Engineer: The target is the tRNA threonylcarbamoyladenosine biosynthesis protein TsaE, from an unclassified Elusimicrobiota bacterium.
Target sequence: MKTFISKSAENTIKIGLAIAKNIKNRDIICLIGPLGAGKTVLAQSICKGLKVKDFVNSPSYKIVNQYNGKYPVYHIDLYRLNSVKEIDELGLDDYIYDEGITIIEWADKLEKKNLPKKRIEIKIEIKSENERYIKWQRY
Starting binder, a 90-residue minibinder: GETFEEFFKKYGDEAFDELQAASVYLQLKEEDEELDEKTKKVLEVAKEISIAYFGKNDKEKALKIYEEKFGDSELMEEVIKILKEEELIN

Analyst: Everything said here about binding comes from computed structure predictions, not from measurements.

Engineer: The first trial joins three edits, A21Q/E86Q/L88F. In the binder, A21 on helix 2 makes only slight contact with the target's K14 and A18. E86 on helix 5 gives a backbone H-bond to the target's K21, and L88, in the loop after it, packs against L17 and A18. Relative to the starting design, would A21Q/E86Q/L88F be expected to raise or lower binding?

Analyst: Raise it, most likely, so this variant becomes the reference. Q21 now packs on the target's K14 and H-bonds to its backbone, while F88 packs on A18 and K21. Q86 keeps the backbone H-bond. Larger side chains at 21 and 88 probably cover more of the target, but the trial can't say which edit matters most.

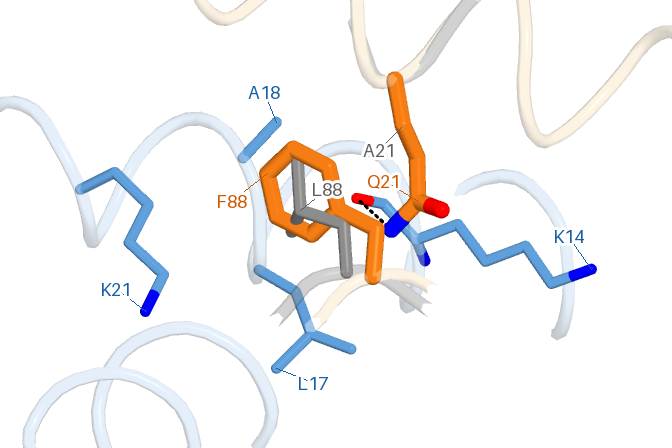
Close-up of L88F and A21Q near target residues K14, L17, A18 and K21, with the old side chains gray, the new ones orange and the target's residues blue. Only one of the repeated predictions is pictured each time, with dashes for its possible hydrogen bonds; the discussion ignores those that don't recur across predictions.

Engineer: Next, Q20Y, on helix 2. Q20 H-bonds to the backbone of the target's I5 and to N11, and packs on I15. What's the predicted binding outcome of Q20Y?

Analyst: No meaningful shift, so the reference stays. Y20 keeps the H-bond to the I5 backbone but loses N11 and I15. Elsewhere, the D17 salt bridge with K14 and the F54 packing on I5 also go. Those losses would suggest a weaker design, and the contacts don't explain why the prediction holds level.

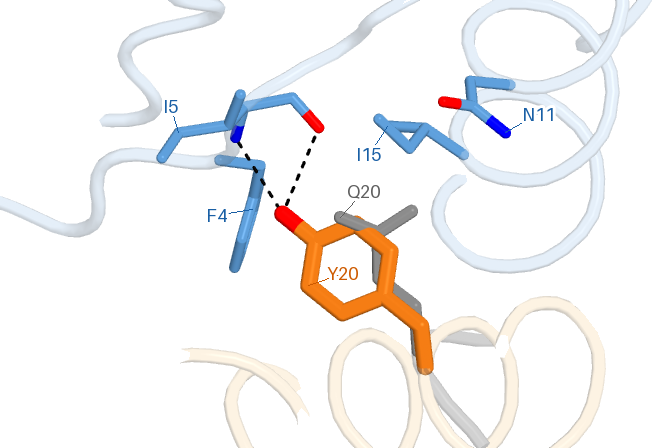
Close-up of Q20Y with target residues F4, I5, N11 and I15.

Engineer: Then D32E, also on helix 2. D32 forms a salt bridge with the target's K24. Tell me what D32E is predicted to do to affinity for the target.

Analyst: It leaves affinity about unchanged, and the reference stands. E32 keeps the salt bridge with K24 and adds one with R138. Both residues are acids facing basic partners, which probably explains why the swap is tolerated. The extra salt bridge brings no visible predicted gain.

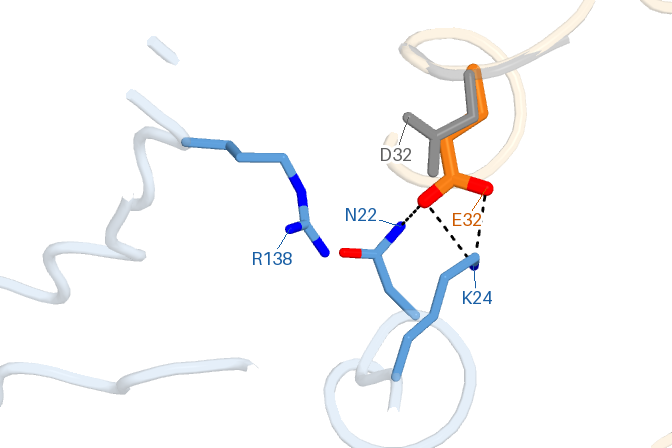
Close-up of D32E with target residues N22, K24 and R138.

Engineer: Now a pair, E14M/N57R. E14, on helix 2, sits near the target's E10, so two like charges face each other. N57, in a loop, H-bonds to the target's K7. Is the E14M/N57R variant predicted to be a weaker or stronger partner for the target?

Analyst: Weaker, it appears, and by a large margin, so the reference is kept. The model no longer settles on a reliable pose, and new contacts can't be read. One likely problem is R57, which would put a positive charge beside K7. The edits aren't separated, so M14 may share the blame.

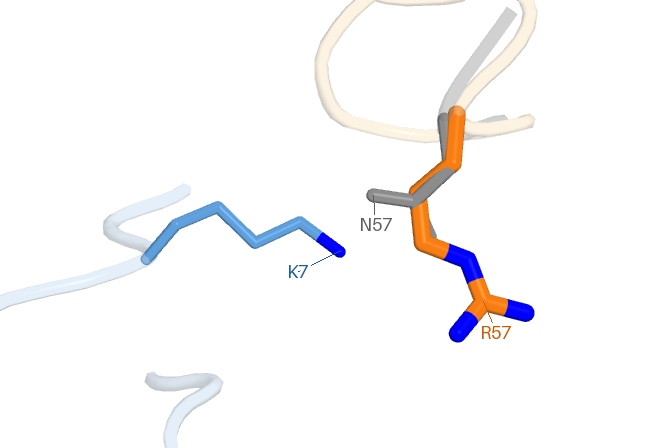
Close-up of N57R, laid onto the earlier design's pose, with target residue K7.

Engineer: The next trial is L28V/Q86L. L28, on helix 2, packs on the target's F4, I19, N22 and W136. Q86 offers its backbone H-bond to K21. Relative to the reference, would L28V/Q86L be expected to raise or lower binding?

Analyst: Lower it, most likely, so neither edit is carried forward. V28 keeps N22 and W136 but loses F4 and I19. L86 keeps the backbone H-bond and packs on K21. Y25 and Q21 also pick up contacts, with N22 and A18. The smaller valine probably fills the greasy patch less well, though L86 isn't ruled out as a cause.

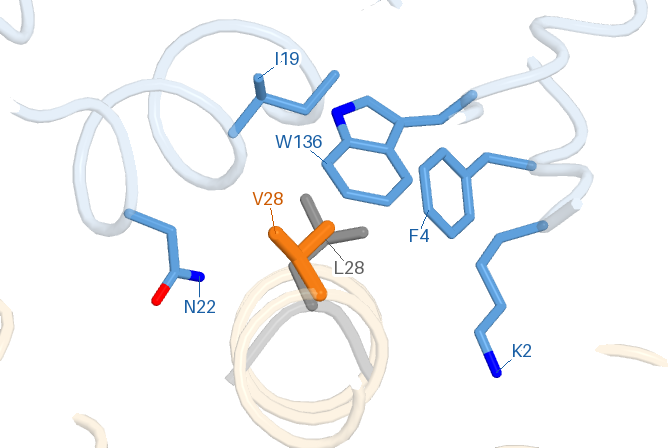
Close-up of L28V with target residues K2, F4, I19, N22 and W136.

Engineer: A single edit this time, Q21R. Q21 packs on the target's K14 and H-bonds to its backbone. What's the predicted binding outcome of Q21R?

Analyst: A reduction, and the reference holds. R21 still packs on K14 but loses the H-bond, while Y25 gains packing on N22. Arginine brings a positive charge up to a lysine, so repulsion is a likely reason. Nothing else changes here, so the predicted drop belongs to this edit.

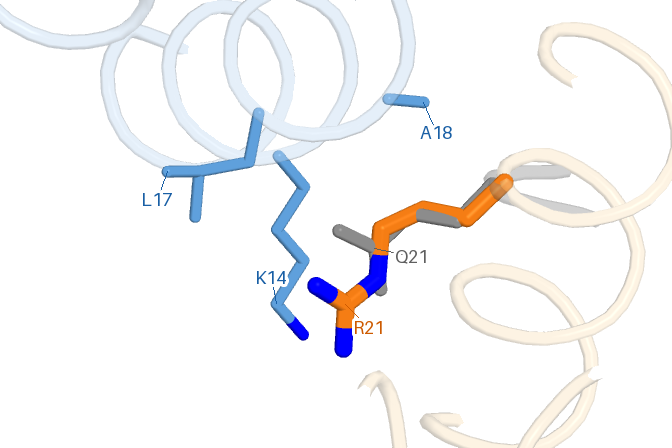
Close-up of Q21R with target residues K14, L17 and A18.

Engineer: Back to position 28, with L28E. In the reference, L28 packs on the target's F4, I19, N22 and W136. Tell me what L28E is predicted to do to affinity.

Analyst: It lowers it, by a wide margin, and the reference is unchanged. No dependable pose comes out, so there are no new contacts to describe. A charged side chain is probably a poor match for a site lined by F4, I19 and W136. This is again a single edit, so the predicted loss is its own.

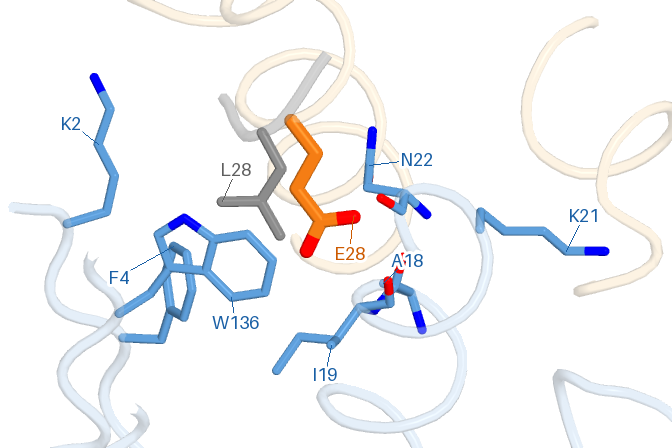
Close-up of L28E, laid onto the earlier design's pose, with target residues K2, F4, A18, I19, K21, N22 and W136.

Engineer: Two more edits on helix 2, Q27E/E31L. Q27 makes only light contact with the target's K2 and F4. E31 packs on K2 and H-bonds to W136. Is the Q27E/E31L variant predicted to be a weaker or stronger partner?

Analyst: Weaker, it appears, so the reference stays. E27 gains a salt bridge with K2 and packs on it. L31 packs on K2 and W136 but can't keep the H-bond to W136. Losing that polar contact may cost more than the new salt bridge returns, though the two edits aren't tested apart.

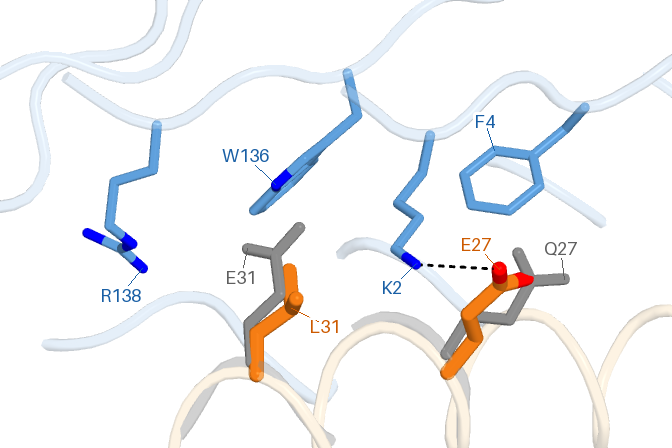
Close-up of E31L and Q27E with target residues K2, F4, W136 and R138.

Engineer: Now D17H/V24K/N57K. D17, on helix 2, packs on the target's K14 and forms a salt bridge with it. V24, on the same helix, packs on F4, I15 and A18. N57 H-bonds to K7. Would D17H/V24K/N57K be expected to raise or lower binding relative to the reference?

Analyst: Lower it, most likely, and severely, so the reference is kept. The prediction gives no trustworthy pose. K24 would set a charge among nonpolar residues, and K57 would face the target's K7, like for like. Either could do harm, and the trial doesn't say how much each edit contributes.

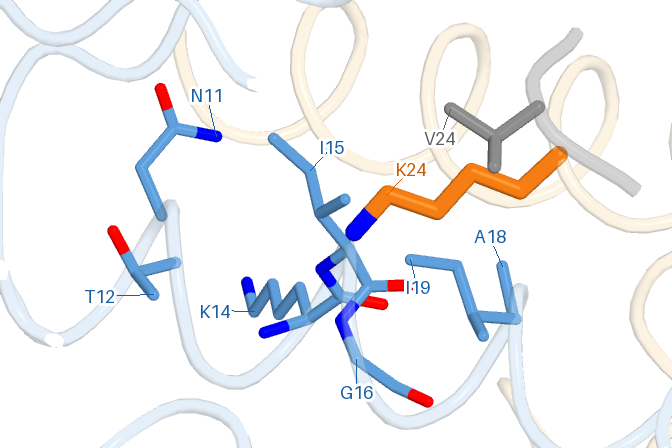
Close-up of V24K, laid onto the earlier design's pose, with target residues N11, T12, K14, I15, G16, A18 and I19.

Engineer: I49A is on helix 3, where I49 has no lasting contact with the target. What's the predicted binding outcome of I49A?

Analyst: An improvement, and I49A joins the reference. A49 doesn't touch the target either, and the F54 backbone H-bond to K7 even disappears. The contacts therefore don't explain the gain. An effect within the binder itself is possible, but nothing here shows it.

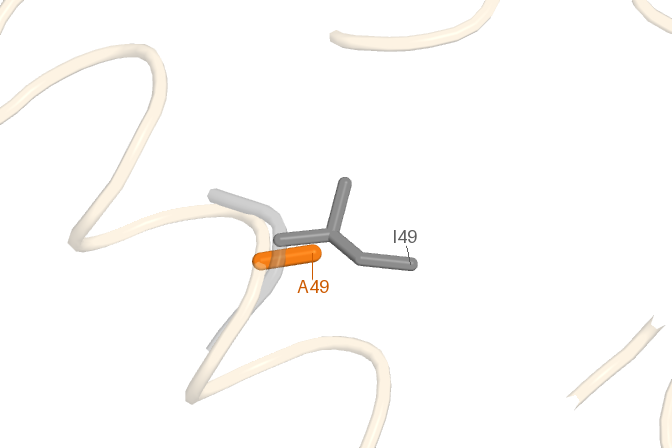
Close-up of I49A, with no target residue close enough to be drawn.

Engineer: With I49A in place, the next trial is K29S/Y53D/F54I. K29, on helix 2, hardly meets the target's N22. On helix 3, Y53 gives a backbone H-bond to K7, and F54 packs on I5 and K7. Tell me what K29S/Y53D/F54I is predicted to do to affinity.

Analyst: It lowers it, by a large amount, so the I49A design remains the reference. D53 forms a salt bridge with K7 but also comes near the target's E131, another acid. S29 and I54 have no steady contact. L28 and E31 gain some contacts, while D17 loses its salt bridge with K14. Losing the aromatic packing of F54 may matter, but three edits are mixed here.

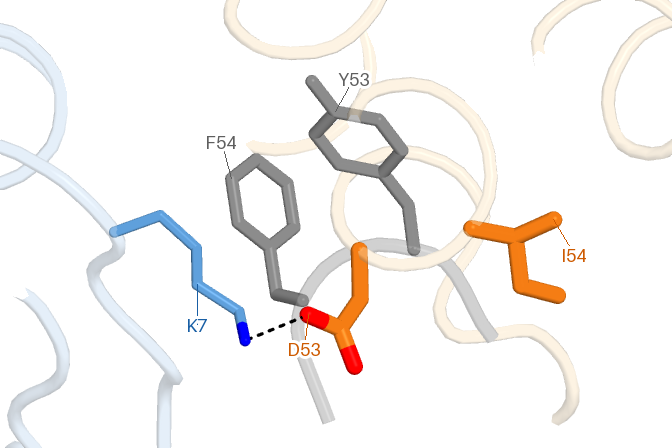
Close-up of F54I and Y53D, with the old binder laid onto the new pose, and target residue K7.

Engineer: Next is D17L/A46L. D17 packs on the target's K14 and holds a salt bridge with it. A46, on helix 3, has no lasting target contact. Is the D17L/A46L variant predicted to be a weaker or stronger partner?

Analyst: Stronger, it appears, so both edits enter the reference. L17 packs on E10, N11 and K14, while L46 still touches nothing on the target. Q21 also packs on A18, and both Q27 and L28 pack on K2. The salt bridges from D17 and E18 to K14 are gone. Leucine's broader nonpolar contact may outweigh them, but A46L could also contribute.

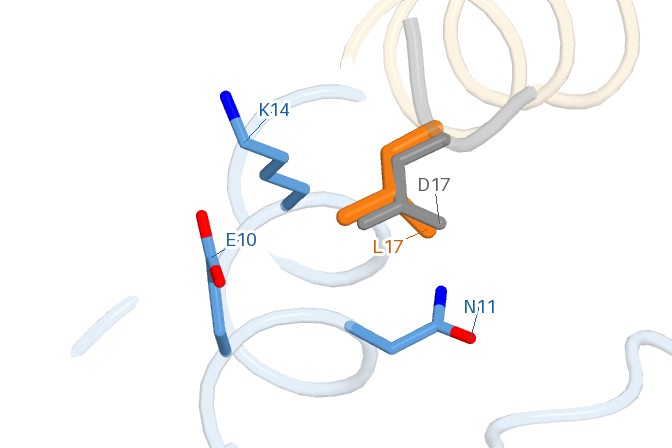
Close-up of D17L with target residues E10, N11 and K14.

Engineer: From that new reference, Q21K/A49I/Q86K. The binder's Q21 packs on the target's K14 and A18 and H-bonds to the K14 backbone. A49 has no steady target contact. Q86 packs on the target's K21 and gives it a backbone H-bond. Would Q21K/A49I/Q86K be expected to raise or lower binding?

Analyst: Lower it, most likely, and by a large margin, so the reference stands. The pose shifts, and none of the three new residues holds a steady target contact. L17, Q27 and E31 lose packing too. Two added lysines near the target's own lysines probably repel them. A49I also undoes an edit that helped alone, so the blame can't be divided.

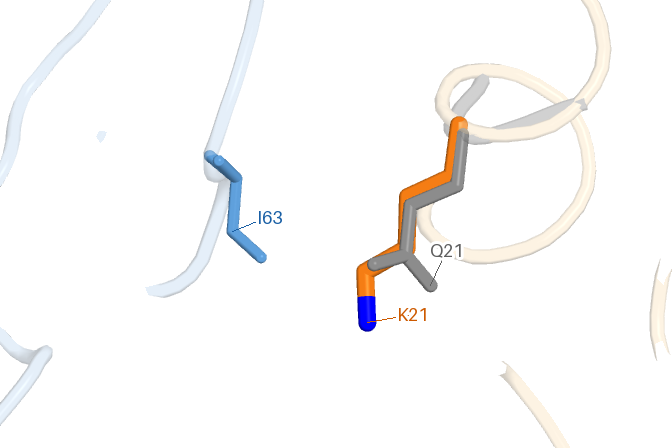
Close-up of Q21K, with the old binder laid onto the new pose, and target residue I63.

Engineer: Now Y25I/N57D. Y25, on helix 2, packs on the target's K21 and N22. N57 H-bonds to K7. What's the predicted binding outcome of Y25I/N57D?

Analyst: No meaningful shift, so the reference is unchanged. I25 packs on A18 and K21, and D57 replaces the H-bond with a salt bridge to K7. E18 and E30 gain salt bridges with K14 and K2, but E87 loses its own with K21, and L28 no longer packs on K2. The gains and losses may simply offset each other.

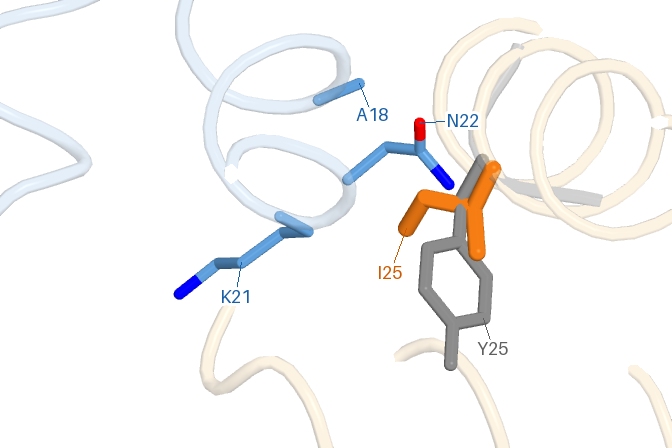
Close-up of Y25I with target residues A18, K21 and N22.

Engineer: Y25I returns in a trio, E14R/L17F/Y25I. E14 forms a salt bridge with the target's K14, though it also lies near E10. L17 packs on E10, N11 and K14, and Y25 on K21 and N22. Tell me what E14R/L17F/Y25I is predicted to do to affinity.

Analyst: It lowers it, very markedly, and the reference is kept. The pose moves. R14 now sits near K14, positive against positive, in place of a salt bridge. F17 keeps N11 and K14 but loses E10, and I25 has only faint contact with A18. The charge reversal is a likely cause, but L17F isn't cleared.

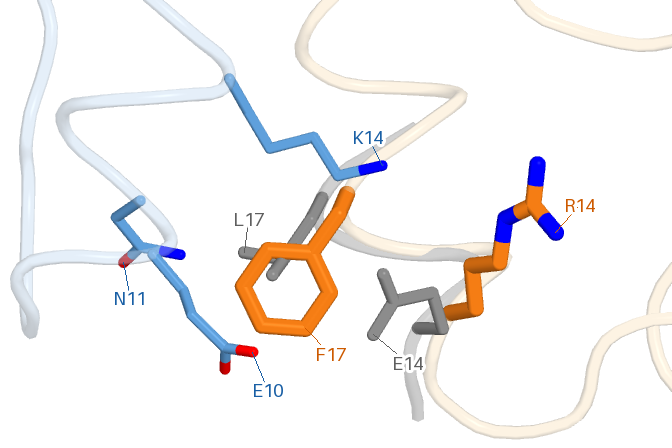
Close-up of L17F and E14R with target residues E10, N11 and K14.

Engineer: Then Q27N, on helix 2, where Q27 packs on the target's K2. Is the Q27N variant predicted to be a weaker or stronger partner?

Analyst: Apparently neither, so the reference stays as it is. N27 packs on F4 instead of K2, and the binder's K47 comes near K2, a like-charge approach. Both side chains are neutral amides, which may be why the exchange matters little.

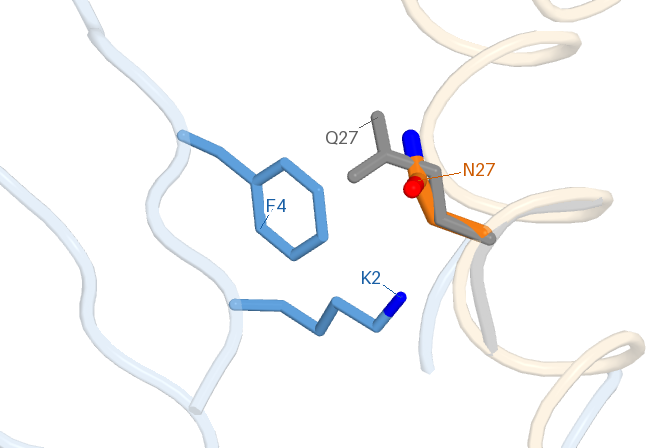
Close-up of Q27N with target residues K2 and F4.

Engineer: Which design stands as the overall best?

Analyst: The one set by D17L/A46L. It differs from the start by D17L, A21Q, A46L, I49A, E86Q and L88F, and is predicted to bind far better than the start.
Final binder sequence: GETFEEFFKKYGDEAFLELQQASVYLQLKEEDEELDEKTKKVLEVLKEASIAYFGKNDKEKALKIYEEKFGDSELMEEVIKILKEQEFIN

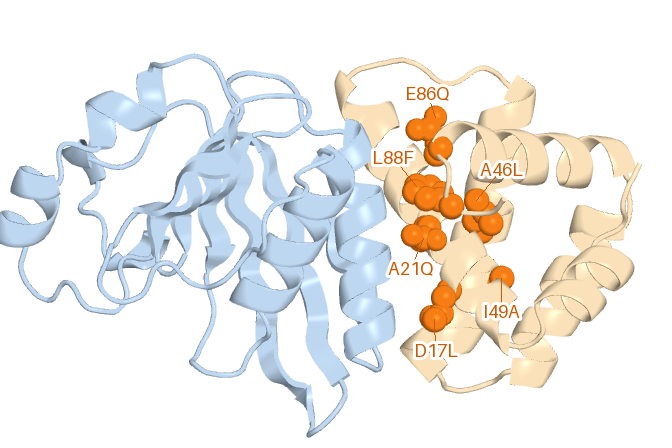
The whole final complex, target pale blue and binder pale orange, with the side chains that differ from the start shown as orange spheres.

Engineer: What does this target want from a binder?

Analyst: The predictions favor a binder whose helix 2 carries most of the interface, with helix 3 and the C-terminal end adding to it. At the center, L28 should stay a good-sized nonpolar residue against F4, I19 and W136. Glutamate there is predicted to be ruinous, and valine fares worse in a pair. V24 looks best left nonpolar too, though lysine was only tried alongside other edits.

Engineer: And the charges?

Analyst: The target's side of the interface is rich in lysine, so new positive charge is the main thing to avoid. Q21R is the clean case. Lysine or arginine at 14, 24, 57 and 86 appears only in losing combinations, which point the same way with less certainty. An acid suits position 32, where aspartate and glutamate do equally well, and E31 and E87 also meet lysines. More acid isn't always better, though: Q27E came with a predicted loss, and D17L with a gain.

Engineer: What about the remaining positions?

Analyst: Glutamine suits 21, where it can pack and H-bond. Leucine at 17 and phenylalanine at 88 are favored, but each arrived with other edits. F54 is probably worth keeping as an aromatic. Positions 20 and 27 tolerate the swaps tried, as does 25 when paired with N57D. Finally, alanine at 49 helps without touching the target, so residues outside the interface deserve testing too.